# Fitting a nanobody to a helix and strand of a VOC domain

A protein surface that mixes greasy, polar and charged groups is an awkward thing to grip. A binder has to cover the hydrophobic parts while giving each polar group it buries a partner to replace water. The site considered here, on a VOC domain-containing protein from Pseudomonadota, poses that problem across a helix and a neighbouring strand with acidic side chains.

The target sequence: MRFTVDRLDHIVLTVRDRIVSASWYQRVLGMDIEEYGRNNRVALSFGGQKINLRPENAEGWETAEGASAGTSDLCFTTAIPSADVIRHLEACGVAVIEGPVARLGALGPITSVYCRDPDGNLIELASYKG

The starting nanobody: EVQLLESGGGEVQPGGSLRLSCAASGFSLIFKAMSWYRQAPGKQREWVSIIWPDGFAEYAESVKGRFTISRDNAKNTLYLQMSSLRAEDTAVYYCARRLGFNPGDYGEGYGYWGQGTLVTVKP

The two are predicted to dock like this:
């Protein structure tokens, strides 16, 4: 038997404020906000994947040893052309840090646009269609 | 049971003001994007405003500068403060809860609506 994994199912993102981050990801990136359990845990769902939002000062929730807000560098793919991504970010009041620029993604060449989320995480929005 | 109950409608003179309320029950507003829509007689329902969970607000061009959306999570209530009302603002006003993103824009994915409150701006 050859052991393999398929895909990234979910990550845990450490955030300063769950309401601010959930709102931003829904408004700017089109993710869905899902509430779970009686402790009002919050996740973002998109494309068959999930981001769990962990408060920076959470107790009793094991996570990465060096976790703190603003330490993530994430790439999301979109079918939206990079010019339209830029127009959308501008309409949302989100600064474009860099792009459009050519990069190499997991499946080949991409065109990327960069911005930051509320905690300063680097967000890359990649289009395989240019 | 999820319910949205609008109130605060009525008759007002041009240039007047009204404050609409939408009381939510059966769910918490805290992580919900909430919207106001309106429907004038013989017209399609049109988007008026949205407020995101963090308080960021957006408005249709026709109401910018005259309407203010707000939320009070402690009271589980959505508000629409309307000022400088015009005859064309006459409509039944509905609050709506966003269910999530479906293909396309902000205007899709609403699954819960109130019964509406009538606003009439008299000549």

Every structure and every change in binding described here is a computed prediction, with no measurement behind it. Residues are numbered sequentially along each chain, not by an antibody scheme, and mutations are always in the binder.

At the start, all three binding loops reach the target. In CDR1, I30 touches target I19, F31 lies against target R18, I19, A22, I33, E35 and V42, and K32 forms a salt bridge with target E35. In CDR2, W52, P53, D54 and F56 line the target helix around S23, Q26 and R27. In CDR3, F101 rests on target G30 and hydrogen-bonds through its backbone to target D32.

## CDR1 and CDR3 along the acidic strand

The first design combines R98E and G100A in CDR3 and ranks about the same as the start. Position 98 has no lasting contact with either charge, and alanine loses the glycine's faint touch on target D32. Binder F101 trades target G30 for Q26. Neither mutation is kept.

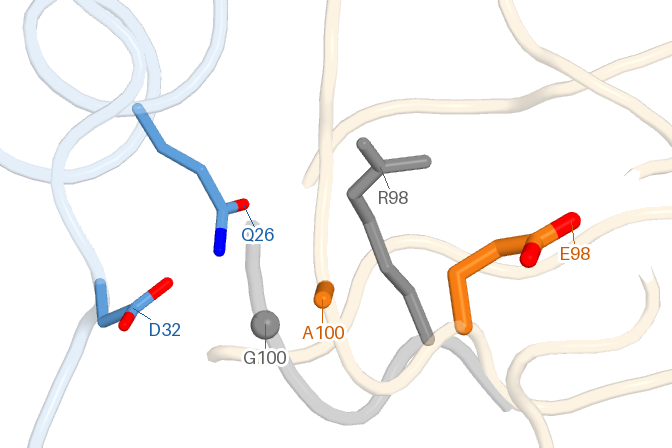
G100A and R98E with target Q26 and D32, showing old side chains in gray, new ones in orange and target residues in blue. Each close-up shows one of several predicted models, with close polar atoms joined by dashes; only those that persist from model to model count as bonds in the text.

With F31L and G100S, the design ranks better. Leucine keeps target I19, I33 and E35 from the phenylalanine's wider footprint, while serine hydrogen-bonds to target D32. Binder F101 adds target Q26, and binder I30 leaves target I19. A small hydroxyl is a natural partner for a carboxylate and may explain the gain, though the two mutations cannot be separated. Both carry forward as the best design so far.

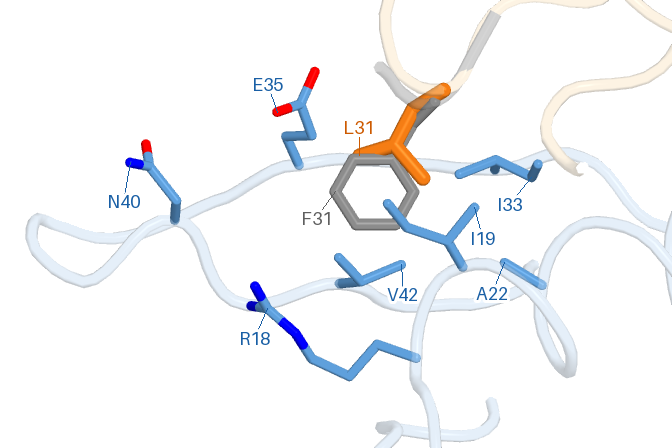
F31L among target R18, I19, A22, I33, E35 and V42.

## Contacts spanning helix and strand

Adding P53N and N102F has a large negative predicted effect. In the best design so far, P53 sits against S23 on the target helix, and N102 hydrogen-bonds to the backbone of target S45. The variant cannot be placed reliably, so its contacts are unknown. Losing the rigid proline may loosen CDR2, or the phenyl ring may be too large for the asparagine's place.

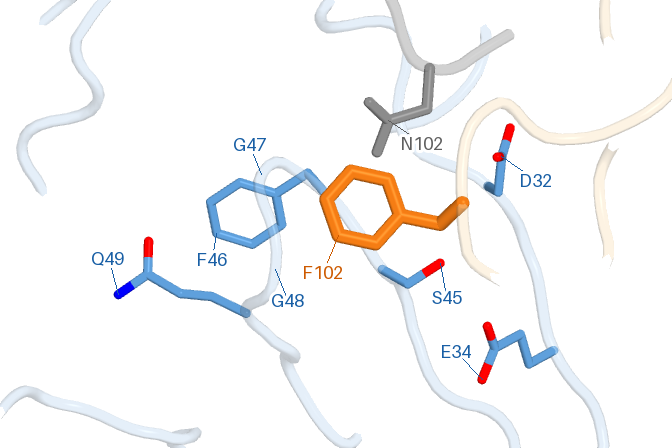
N102F laid onto the earlier design's pose, near target D32, S45, F46 and G47.

K32F with L99R ranks far worse. Phenylalanine replaces the salt bridge to target E35 with packing against target I33, while arginine, like the leucine before it, only grazes target D32. The binder shifts: its S28, I30 and L31 find new contacts with target E35, I19 and Q26 respectively, but L31 leaves target I33, S100 loses target D32 and F101 loses target Q26. The lysine's charge may have helped hold the earlier alignment.

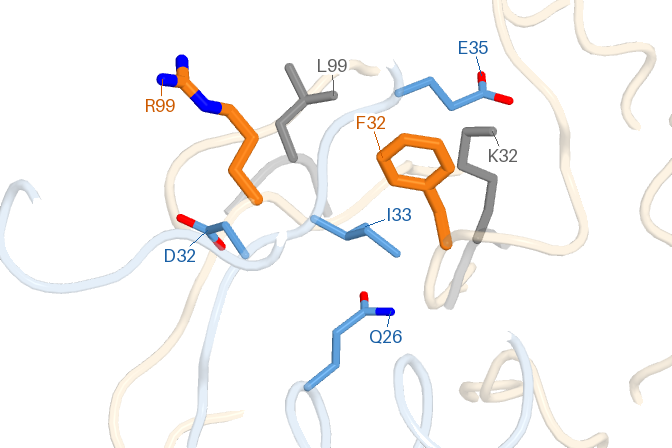
K32F and L99R with target Q26, D32, I33 and E35.

Next come D54H and F101T, and the predicted effect is strongly negative. D54 had hydrogen-bonded to target S23 through both side chain and backbone, and F101 had covered target Q26 and G30. No trustworthy pose emerges for the variant. A bulkier histidine and a much smaller threonine plausibly disturb two footholds at once.

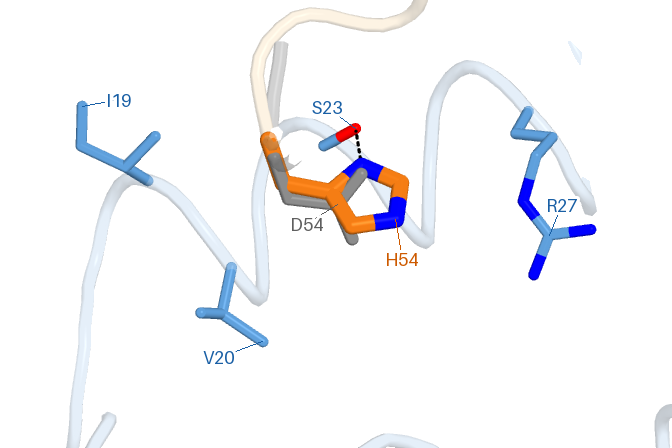
D54H beside target I19, V20, S23 and R27.

S100D plus N102V leaves the ranking essentially unchanged and is not kept. The hydrogen bonds to target D32 and the target S45 backbone disappear, and neither new side chain finds a steady partner. Binder F101 also loses its contacts, while binder P103 settles against target R27 and G30. That new packing may compensate, which suggests that CDR3 has more than one workable arrangement.

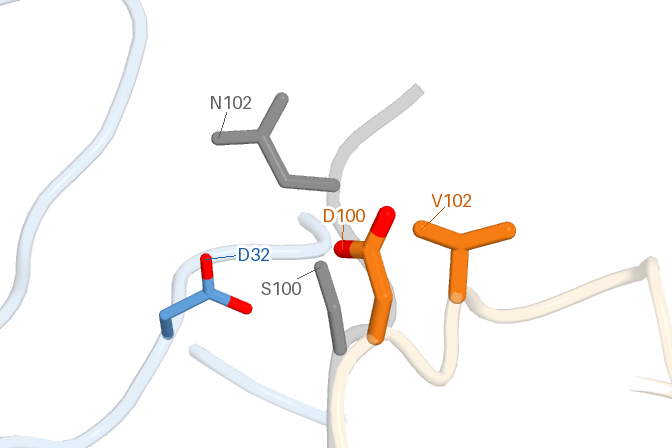
N102V and S100D near target D32, with the old binder laid onto the new pose.

## CDR2 against the helix

The design carrying W52F and A57T ranks far worse. Tryptophan spans target Q26 and R27, whereas phenylalanine here reaches only R27, and position 57 has no steady contact in either form. Binder P103 gains target G30, but L31, S100 and F101 lose their contacts with target I19, D32 and G30 respectively. A broad indole suits the long side chains of glutamine and arginine, and shrinking it may unsettle the other loops.

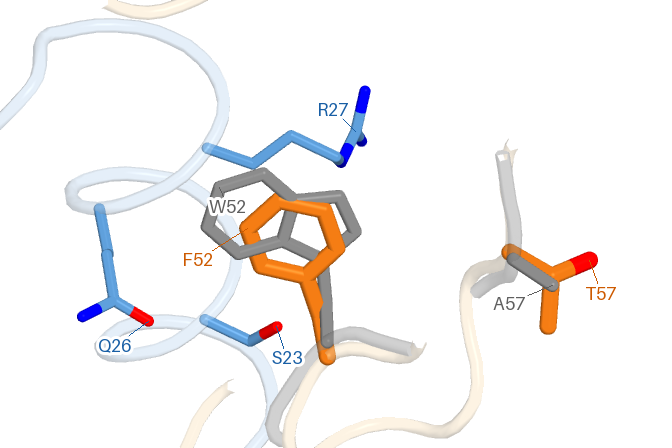
W52F and A57T with target S23, Q26 and R27.

Pairing W52F with S100N also gives a large negative predicted effect. This time phenylalanine touches both target Q26 and R27, so losing Q26 cannot be the general explanation. Asparagine only brushes target D32, and binder F101 loses its backbone hydrogen bond to that residue, while P103 again meets target G30. The smaller ring, the lost hydrogen bonds or both could be responsible.

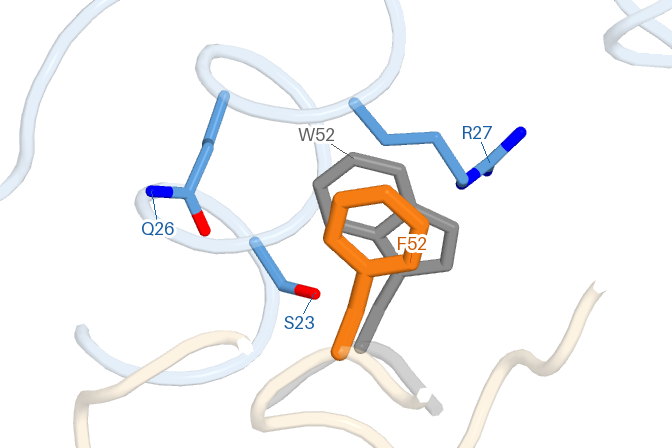
W52F facing target S23, Q26 and R27.

## The hydrophobic patch and its polar neighbours

L31K and N102K together rank far worse than the best design so far. Leucine had been lying against target I19, I33 and E35, and asparagine bonding to the target S45 backbone. With the lysines, the binder has no dependable placement. Although target E35 is close, putting a charge between two isoleucines probably carries a cost in lost hydration.

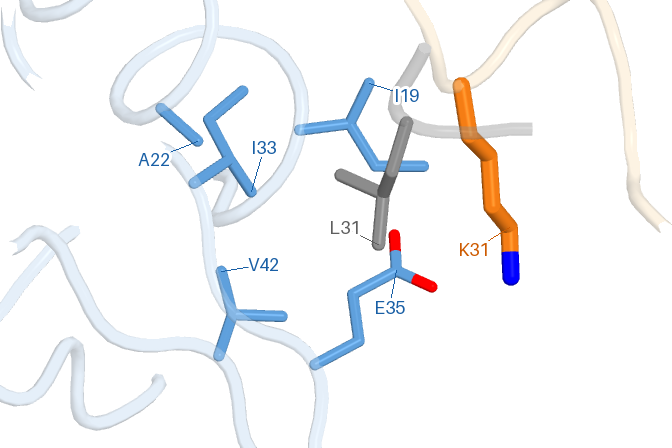
L31K among target I19, A22, I33, E35 and V42.

For K32G with N102D, the predicted effect is strongly negative. The pose is too uncertain to read, but glycine cannot form the lysine's salt bridge to target E35. Aspartate also lacks the amide donor of the asparagine that bonded to target S45. Both mutations make the binder more negative, which may suit an acidic strand poorly.

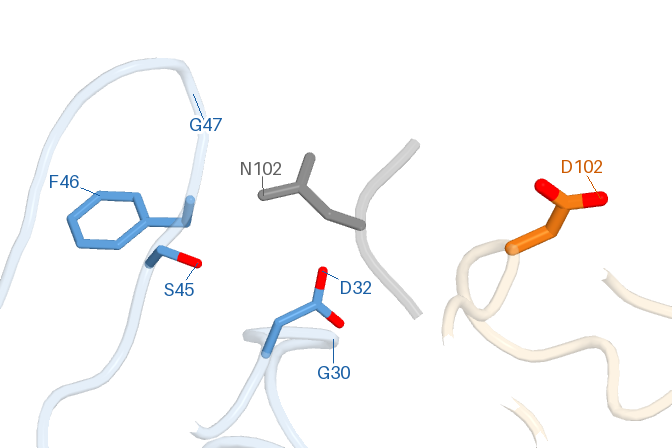
N102D laid onto the earlier design's pose, with target G30, D32, S45, F46 and G47.

A design with P53L and S100V ranks far worse. It replaces the compact proline at target S23 with a longer side chain and removes the hydroxyl that bonded to target D32. No reliable complex is predicted. Both designs that replace P53 fare badly, hinting that its shape matters, although each includes a second mutation.

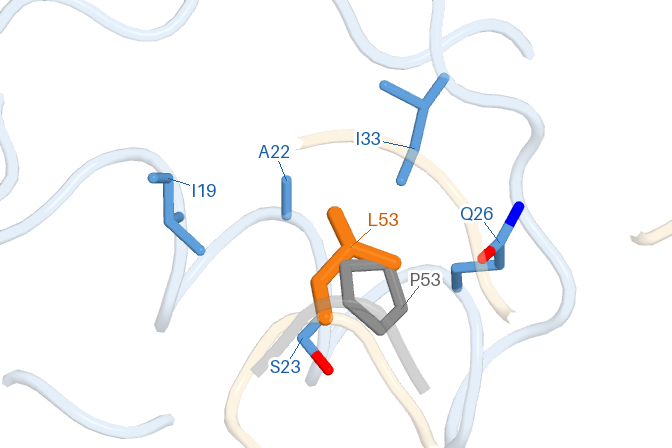
P53L near target I19, A22, S23, Q26 and I33.

Combining L31I with N102D has a large negative predicted effect. Without a credible pose, the fate of the leucine's packing and the asparagine's hydrogen bond is unknown. Isoleucine is as greasy as leucine but branches closer to the backbone, so it may fit target I19 and I33 differently. N102D, now present in two poorly ranked designs, could equally account for the result.

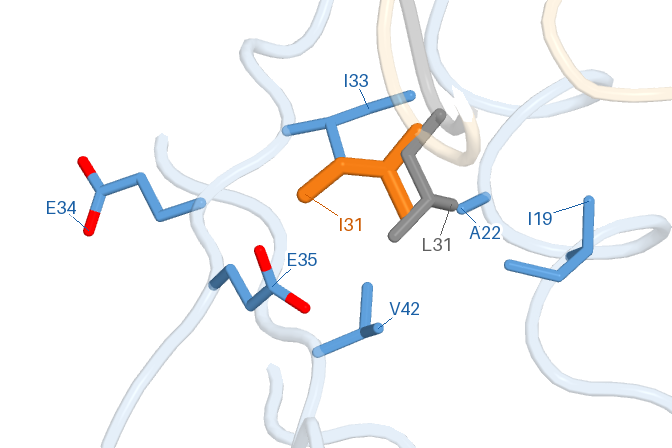
L31I with target I19, A22, I33, E35 and V42.

D54T with D105R ranks far worse. Binder D105 sits near the like charge of target D32, so arginine looks helpful on paper, yet the variant finds no convincing position on the target. Any electrostatic relief may be outweighed by changing D54, whose hydrogen bonds to target S23 a threonine might not reproduce. The arginine could also be disruptive in its own right.

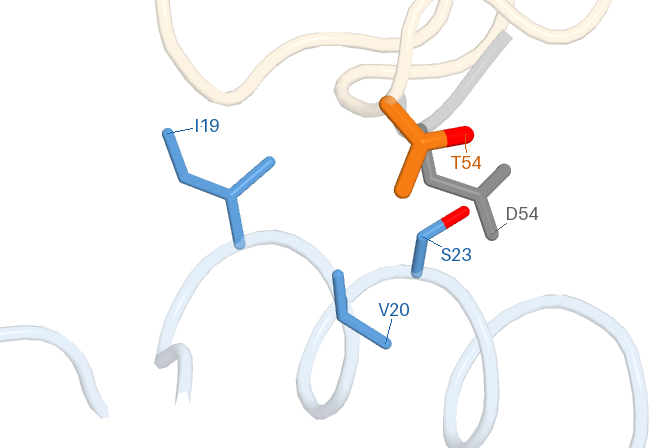
D54T beside target I19, V20 and S23.

## Along CDR3 and across to the helix

The R98L and S100G design ranks worse. Position 98 again makes no steady contact, and returning to glycine removes the serine's hydrogen bond to target D32. Binder F101 loses both target G30 and its backbone bond to D32. Since L31 is still present, the result fits a contribution from serine to the earlier gain, though R98L clouds the comparison.

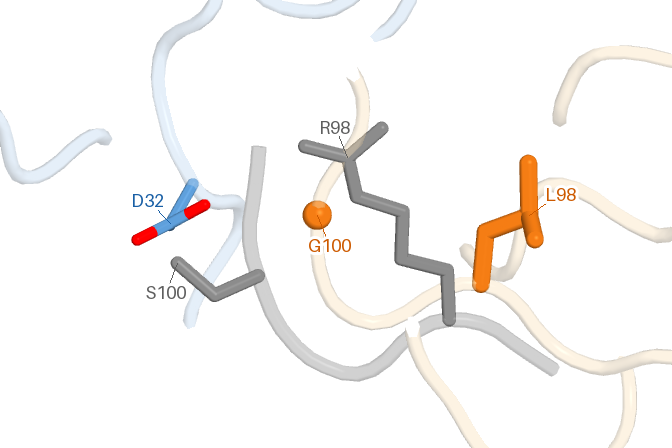
S100G and R98L with target D32.

For P103T with G104L, the predicted effect is positive. Neither position holds a steady contact before or after, and the new interaction is next door, where binder N102 packs against target F46. Direct contacts therefore explain little. Replacing a proline and a glycine changes which backbone shapes a loop can adopt, and may seat N102 more favorably. Both mutations join F31L and G100S in the best design so far.

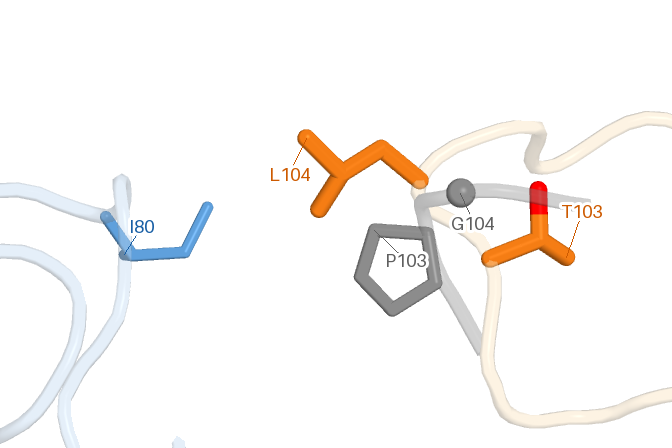
G104L and P103T with target I80, the old binder laid onto the new pose.

On that background, W52F with G107N ranks far worse. Phenylalanine still meets target Q26 and R27, and position 107 has no steady partner either way. Binder L104 gains target H88, but S100 loses its hydrogen bond to target D32, and N102 loses its backbone bonds to target G30 and D32. W52F accompanies a large drop with three different companions, making it the likely cause even though it is never tested alone.

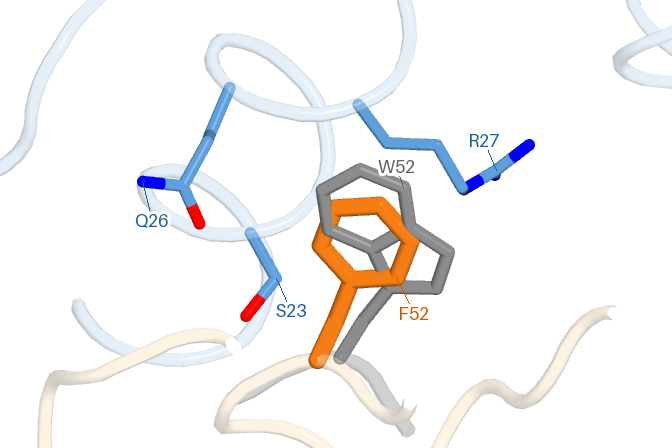
W52F alongside target S23, Q26 and R27.

## The whole interface

The best design overall carries F31L, G100S, P103T and G104L. It ranks far better than the start, and its interface is predicted with confidence.

Its sequence: EVQLLESGGGEVQPGGSLRLSCAASGFSLILKAMSWYRQAPGKQREWVSIIWPDGFAEYAESVKGRFTISRDNAKNTLYLQMSSLRAEDTAVYYCARRLSFNTLDYGEGYGYWGQGTLVTVKP

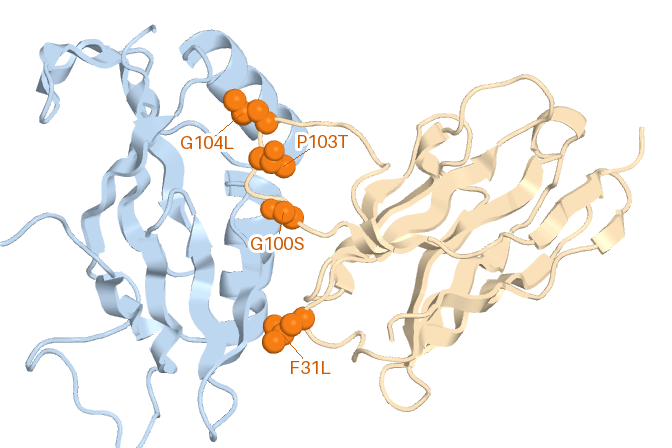
The whole final complex, with the target in pale blue, the binder in pale orange and side chains that differ from the start as orange spheres.

On the target helix, the predictions favor the original CDR2: a broad tryptophan at 52 across target Q26 and R27, a compact proline at 53 and a hydrogen-bonding aspartate at 54 against target S23. Binder F56 also covers target R27, though no design varies it. In CDR1, they favor leucine at 31 against target I33 and E35. Lysine at 32 seems worth keeping because both designs that replace it rank far worse, even though its salt bridge is not among the final contacts.

In CDR3, the favored arrangement has a small hydroxyl at 100 for target D32, an aromatic ring at 101 over target Q26 and G30, and an asparagine at 102 that hydrogen-bonds with target G30, G47 and D32 while resting on target F46. Threonine and leucine at 103 and 104 appear to help indirectly.

Because mutations come in pairs, the things to avoid are inferences. The predictions argue most consistently against shrinking binder W52, followed by replacing K32, P53 or D54, or putting a charge at 102. More tentatively, they favor keeping charge away from binder position 31, where it would face the target's hydrophobic patch.